The target was a PepSY domain-containing protein from Bradyrhizobium.

Target sequence: MRVTAVAMLISTAASAATVAREDDRERRDAVRRAVEAGDVLPLSQILPRLRGRVAGDVTGIDVERQRGRWRYEFRVIGRDGRVREVYVDARSGEIERIEEK

Starting minibinder sequence: QSSSESVRREIQNQVELFADLEPAFRRLNRRLKRLKKQGKKAKKKVKRAKRQRRYMLKLFQLMLDEYMVAVRRL

The predicted pose of the binder on its target:
Amino acid sequence: MRVTAVAMLISTAASAATVAREDDRERRDAVRRAVEAGDVLPLSQILPRLRGRVAGDVTGIDVERQRGRWRYEFRVIGRDGRVREVYVDARSGEIERIEEK
Amino acid sequence: QSSSESVRREIQNQVELFADLEPAFRRLNRRLKRLKKQGKKAKKKVKRAKRQRRYMLKLFQLMLDEYMVAVRRL
């Protein structure tokens, strides 16, 4: 385990937390609880699967709850410069849709 | 393998994943700085880069949440 990477993760994410919007915090907390309950797969399991299936750099995420289901929405930038949104069912980890932007 | 070993492996995977993603965040931050220096000509590009930065920060926040949960299980 690299100490430098851990320090960077902590400092980067902590900076984001100090400026986070109230509704973003509520949604984030709800997702965390869902992961702890086993209802949603953690990013540590989903991101490697996604990176093996979709070419490009994962450069962002949004999280939505729709009709009682959690969905991860990843932004992936390909080598061609195109931005794709990849919708992933958070419970199964399956890619539901890929949308060009 | 033991419960403790499984948790340590999960933490290692999380750290490696962040290390893989962090260079893209740094490139985005440098791009945003360059765009801001261009003034009004780059206004739309600045907006898009700021939005992209916010999405990456959300990703890192969720990764930190998972890291903290895993650490508490040690």

All structures and effects on binding described here were computed, not measured, and should be read as predictions.

The first round introduced Ser2Gln in the binder's first helix and Met63Tyr and Met68Asp in its second. Of these, only Met63 reached the target, grazing Leu9 and Leu43. The predicted outcome for binding was a large decline. No reliable pose emerged, leaving the cause unclear, and the starting design remained the running best.

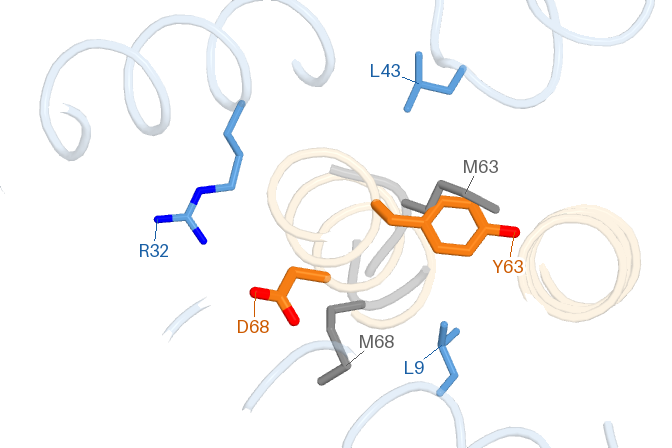
Met63Tyr and Met68Asp are shown with target Leu9, Arg32 and Leu43, with old side chains gray, new ones orange and target residues blue. Only one of the repeated predictions is pictured each time, with dashes for its possible hydrogen bonds; the discussion ignores those that don't recur across predictions.

Phe18Ala, Asp20Glu, Met56Leu and Glu66Met came next. Phe18 had rested on target Met8 and Leu9, Asp20 had paired with Arg51, Met56 had touched Thr59, and Glu66 had hydrogen-bonded to the backbone of Leu43 and Ser44. The predicted effect was strongly negative. The complex could not be placed with confidence; losing an aromatic ring and a hydrogen-bond acceptor may have contributed.

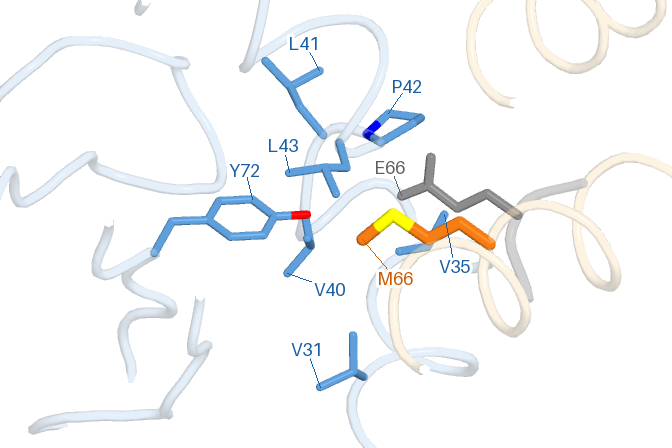
Glu66Met is shown with target Val35, Pro42, Leu43 and Tyr72.

Ile11Val, Asp20Tyr, Leu64Ile and Glu66Asp altered both helices. Ile11 had no lasting contact, Leu64 lay against target Ile10 and Ala13, and Asp20 and Glu66 held the polar contacts just described. Computationally, this binder compared very unfavorably with the running best. Its pose was uncertain, although tyrosine could not have preserved the salt bridge to target Arg51.

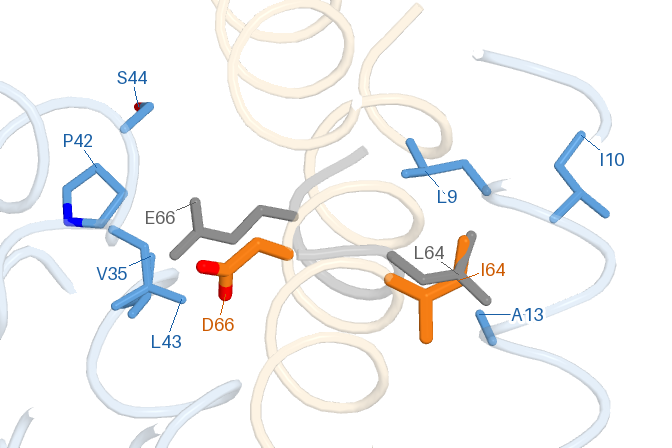
Leu64Ile and Glu66Asp are shown with target Ile10, Ala13, Leu43 and Ser44.

The next round made Leu17Val, Gln52Asn, Met56Ile and Leu62Ile. Leu17 had touched target Leu47, Gln52 and Met56 had met Thr59, and Leu62 had sat against Arg28, Leu43 and Ile61. The predicted outcome was a decline. No dependable pose was found, but shorter or β-branched side chains may have fitted these surfaces less well.

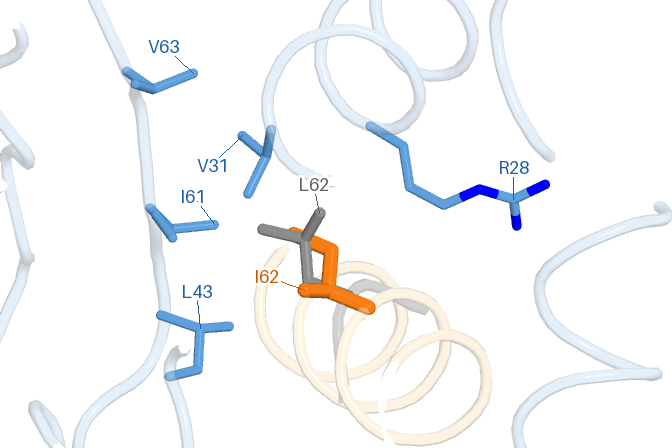
Leu62Ile is shown with target Arg28, Leu43 and Ile61.

Tyr55Asp, Gln61Pro, Glu66Gln and Ala70Phe all fell in the second helix. Tyr55 had leaned on target Arg75 and shared a backbone hydrogen bond with Ile61, Gln61 had contacted Ala16 and Arg28, Glu66 had lain by Pro42, Leu43 and Ser44, and Ala70 had no steady partner. The predicted effect was strongly positive, and this became the running best.

Asp55 formed a salt bridge with target Arg75, despite nearby Asp62, and Pro61 nestled against Ala13, Ala16 and Arg28. Gln66, whose amide can both donate and accept, hydrogen-bonded to target Tyr72 and the Leu43 backbone, while Phe70 covered the nonpolar Val35 and Pro42. Binder Glu10 also gained a hydrogen bond to target Gln45. Better charge pairing and hydrophobic burial probably helped, though no single mutation could be credited.

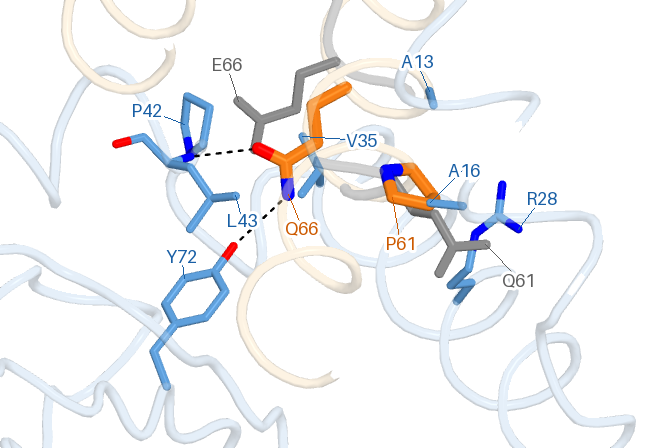
Glu66Gln and Gln61Pro are shown with target Ala16, Arg28, Leu43 and Tyr72.

Glu22Asp, Asp65Leu and Arg73His followed. Glu22 had touched target Met8, Asp65 had paired with Arg28, and Arg73 had hydrogen-bonded to the Glu36 backbone. In the computation, the variant bound far less favorably than the running best. It had no trustworthy pose, and removing the charge opposite target Arg28 was one plausible cause.

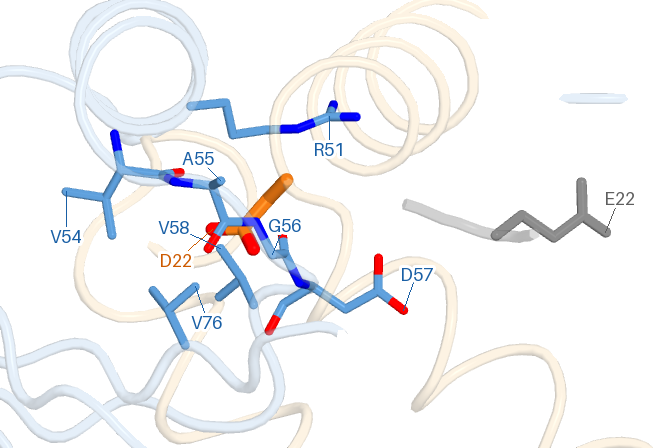
Glu22Asp is shown with target Arg51, Asp57 and Val58, with the variant overlaid on the earlier pose.

The binder then received Phe18Gln, Asp20Glu, Gln52Thr and Met56Leu. The original residues had contacted target Met8 and Leu9, Arg51, Ile77, and Thr59, respectively. The predicted outcome was a steep decline. Glu20 and Leu56 kept their partners, but Gln18 retained only target Leu9, and Thr52 shifted to Thr59. Binder Lys58 also lost its salt bridge to target Asp62. These disturbances seemed likelier causes than the conservative replacements at 20 and 56.

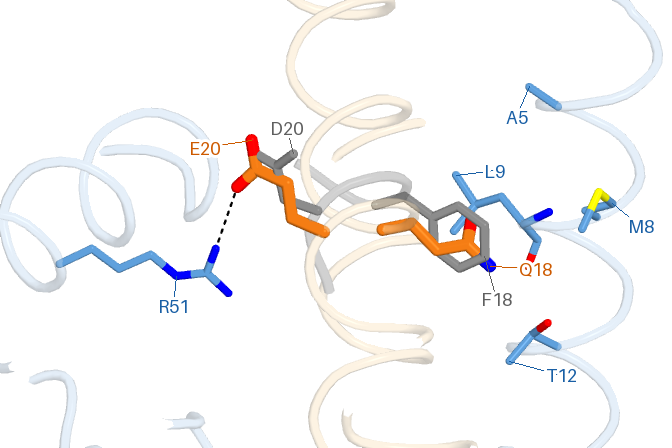
Phe18Gln and Asp20Glu are shown with target Met8, Leu9 and Arg51.

Val15Ile, Phe18Pro, Gln52Val and Pro61Leu were tested together. Val15 had brushed target Ala5 and Val6, Phe18 had covered Met8 and Leu9, Gln52 had touched Ile77, and Pro61 had faced Ala13, Ala16 and Arg28. The modeled effect was strongly negative, with no convincing pose. Proline might have distorted the first helix, or leucine crowded the target's alanines.

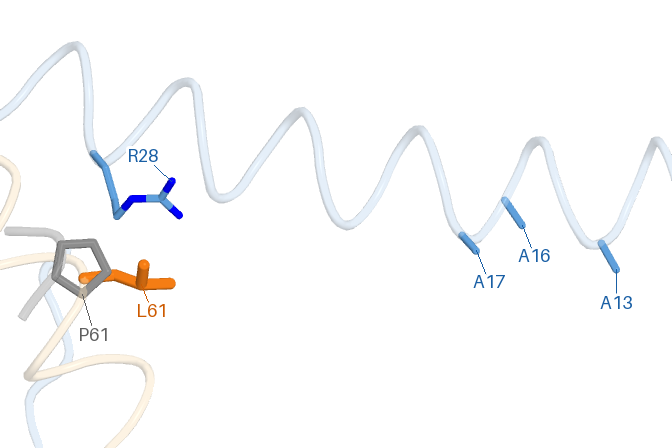
Pro61Leu is shown with target Ala13, Ala16 and Arg28.

Glu10His, Leu17Met and Gln66Ala surrounded one stretch of the target. Glu10 had hydrogen-bonded to its Ser44 and Gln45, Leu17 had lain against Leu43, Ser44 and Leu47, and Gln66 had bonded to Leu43 and Tyr72. Computationally, this binder fared much worse than the running best. The pose was unresolved, possibly because polar anchors had been altered on both helices.

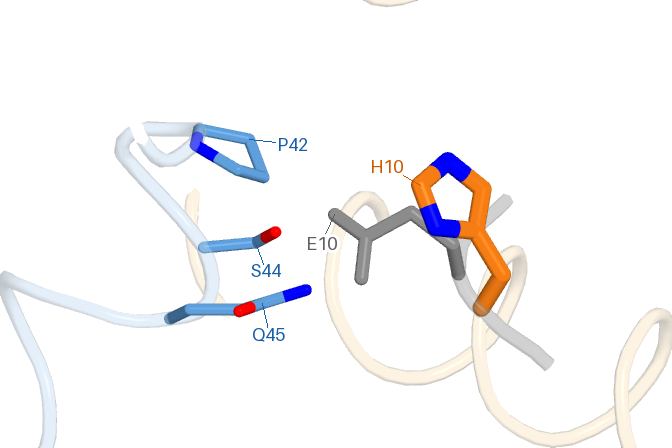
Glu10His is shown with target Pro42, Ser44 and Gln45, with the variant overlaid on the earlier pose.

Another round brought Ala24Ile, Phe60Gln and Pro61Ala. Ala24 had touched target Asp57, Phe60 had rested on Thr12 and Ala13, and Pro61 on Ala13, Ala16 and Arg28. The predicted outcome was an improvement, giving a new running best. Ile24 stayed on target Asp57, Gln60 kept only Thr12, and Ala61 just grazed Ala16 and Arg28. These sparser contacts did not explain the gain; replacing proline with alanine may have steadied the second helix.

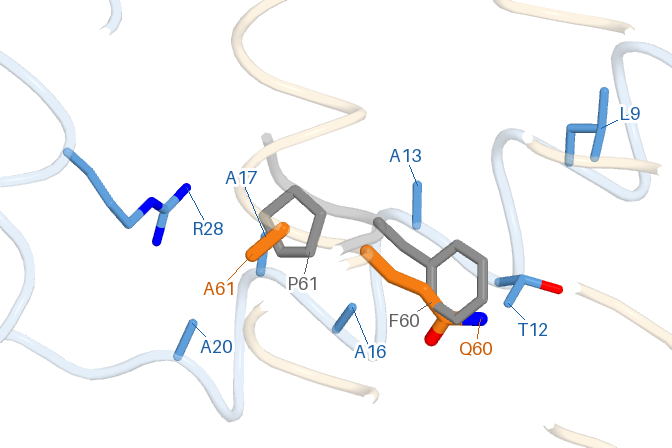
Pro61Ala and Phe60Gln are shown with target Thr12, Ala13, Ala16 and Arg28.

Leu17Glu, Leu28Val, Met68Gln and Phe70Leu came next. Leu17 had covered target Leu43, Ser44 and Leu47, and Phe70 had covered Val35 and Pro42, whereas Leu28 and Met68 had no steady partners. The predicted effect was negative. Glu17 gained a salt bridge to target Arg51 and touched Leu47 and Pro48, but left Leu43 and Ser44. Leu70 lost steady contact altogether. The new charge pair apparently did not repay the lost hydrophobic packing.

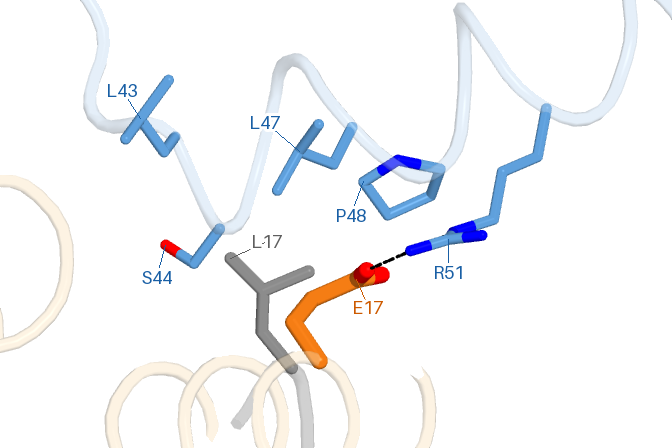
Leu17Glu is shown with target Leu43, Leu47, Pro48 and Arg51.

Arg27Lys, Gln60Arg and Arg73Lys were then combined. Arg27 had paired with target Asp57, Gln60 had touched Thr12, and Arg73 had bonded to the Glu36 backbone. In the computation, this binder compared favorably with the running best and replaced it. Lys27 kept the salt bridge, Arg60 had no lasting contact, and Lys73 only skimmed target Glu36. The benefit may have been indirect, since binder Leu21 and Leu28 now met target Arg51 and Thr59, respectively.

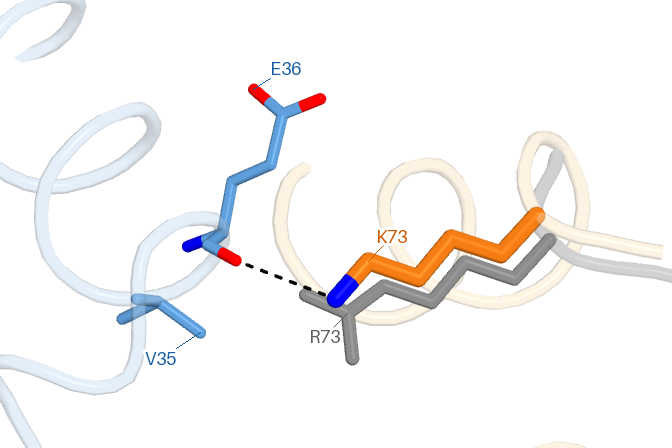
Arg73Lys is shown with target Val35 and Glu36.

The second helix next received Lys50Glu, Met56Leu and Leu62Phe. Lys50 had no regular partner, Met56 had packed against and shared a backbone hydrogen bond with target Thr59, and Leu62 had touched Arg28 and Ile61. The predicted outcome was essentially no change, so the running best stood. Leu56 preserved the Thr59 contacts, and Phe62 additionally reached target Val31 and Val63. The lost contacts of binder Leu21 and Leu28 may have offset this extra packing.

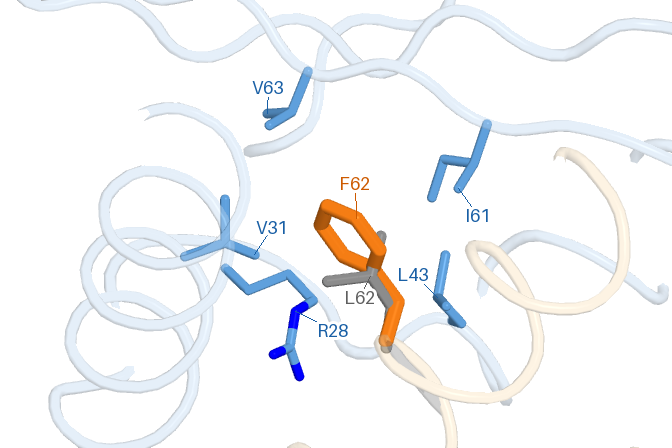
Leu62Phe is shown with target Arg28, Val31, Ile61 and Val63.

Asp20Asn, Lys58Met, Leu62Ile and Phe70Tyr followed. Asp20 and Lys58 had formed salt bridges with target Arg51 and Asp62, Leu62 had touched Arg28 and Ile61, and Phe70 had lain on Val35 and Pro42. The modeled effect was negative. Both salt bridges vanished, with Met58 resting instead on target Asp24 and Arg28. Ile62 kept only target Ile61, and Tyr70 only Pro42, so weaker charge pairing and thinner packing probably both contributed.

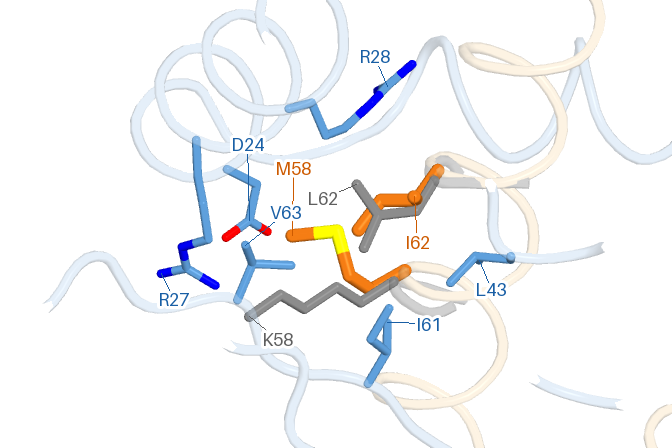
Leu62Ile and Lys58Met are shown with target Asp24, Arg28 and Ile61, with the old binder overlaid on the new pose.

Glu10Asp, Leu62Phe and Lys73Arg were introduced together. Glu10 had bonded to target Ser44 and Gln45, Leu62 had met Arg28 and Ile61, and Lys73 had skimmed Glu36. Computationally, the variant bound far less favorably than the running best. Phe62 again extended its packing and Arg73 regained the bond to the target's Glu36 backbone, but Asp10 scarcely reached Gln45, and binder Lys27 lost its salt bridge. Aspartate was probably too short for position 10.

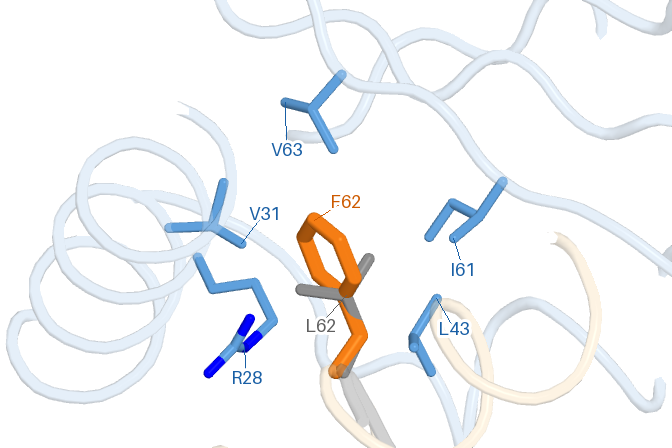
Leu62Phe is shown with target Arg28, Val31, Ile61 and Val63, with the old binder overlaid on the new pose.

Leu62Phe and Lys73Arg were also tried with Asp20Glu, which replaced the partner of target Arg51. The predicted outcome was little or no change, and the running best was kept. Glu20 maintained the salt bridge, while Phe62 and Arg73 behaved as before. The contrast pointed to Glu10Asp as the previous round's main liability, although position 20 also differed.

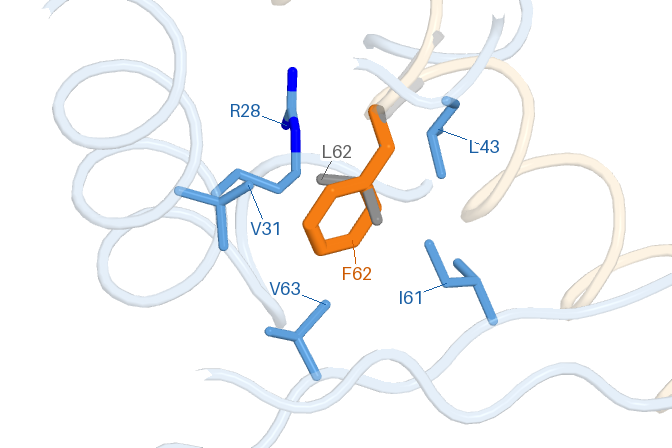
Leu62Phe is shown beside target Val31, Ile61 and Val63, with the old binder superimposed on the new pose.

Leu17Arg, Ala61Ile, Gln66Glu and Lys73Met made up another round. Leu17 had covered target Leu43, Ser44 and Leu47, Gln66 had bonded to Leu43 and Tyr72, and Ala61 and Lys73 had lightly touched Arg28 and Glu36, respectively. The predicted effect was strongly negative, and no credible pose was obtained. Charge at the partly nonpolar sites of 17 and 66, or bulk at 61, could have been responsible.

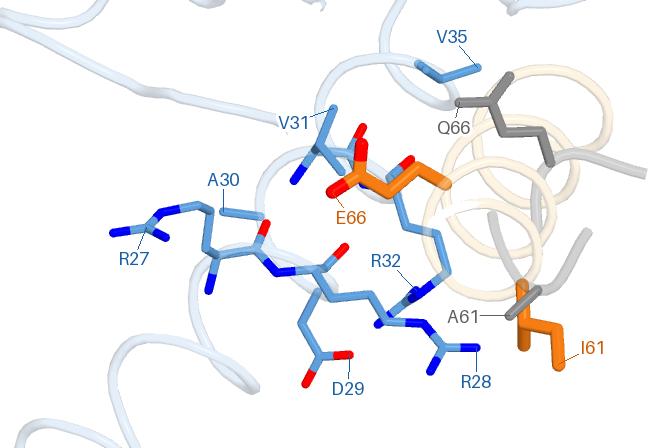
Gln66Glu and Ala61Ile are shown with target Arg28, Arg32 and Val35, with the variant overlaid on the earlier pose.

The best design overall carried Ala24Ile, Arg27Lys, Tyr55Asp, Phe60Arg, Gln61Ala, Glu66Gln, Ala70Phe and Arg73Lys. It had a confidently modeled interface and was predicted to bind far better than the starting design.

Final sequence: QSSSESVRREIQNQVELFADLEPIFRKLNRRLKRLKKQGKKAKKKVKRAKRQRRDMLKLRALMLDQYMVFVRKL

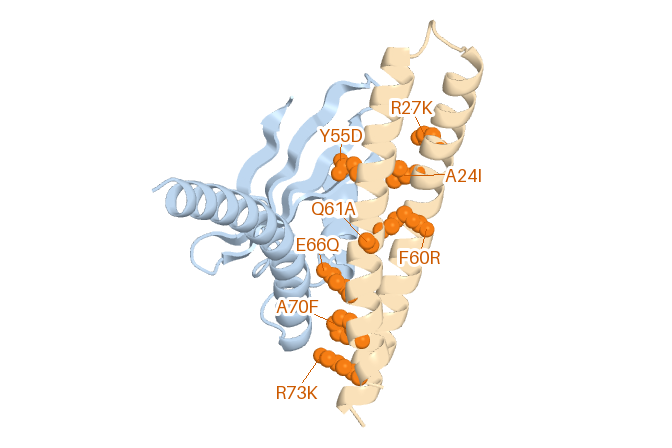
The final complex is shown with the target pale blue, the binder pale orange and side chains that differ from the start as orange spheres.

Although mutations were always tested in groups, the predictions favored a consistent pattern. Nonpolar packing came from binder Leu17 on target Leu43 and Leu47, Leu59 and Leu62 on Ile61, and Phe70 on Val35 and Pro42. Position 62 appeared to tolerate phenylalanine, and position 56 held target Thr59 with either methionine or leucine. Hydrogen bonding favored glutamate at binder position 10, facing target Ser44 and Gln45, and glutamine at 66, facing Tyr72 and the Leu43 backbone. Acidic residues at binder positions 20, 55 and 65 complemented target Arg51, Arg75 and Arg28, while lysines at 27 and 58 met Asp57 and Asp62.

The predictions weighed against shortening binder Glu10, placing charge at 17, replacing Phe18 or Phe70, putting isoleucine at 62 or a bulky aliphatic residue at 61, and neutralizing the salt-bridging side chains.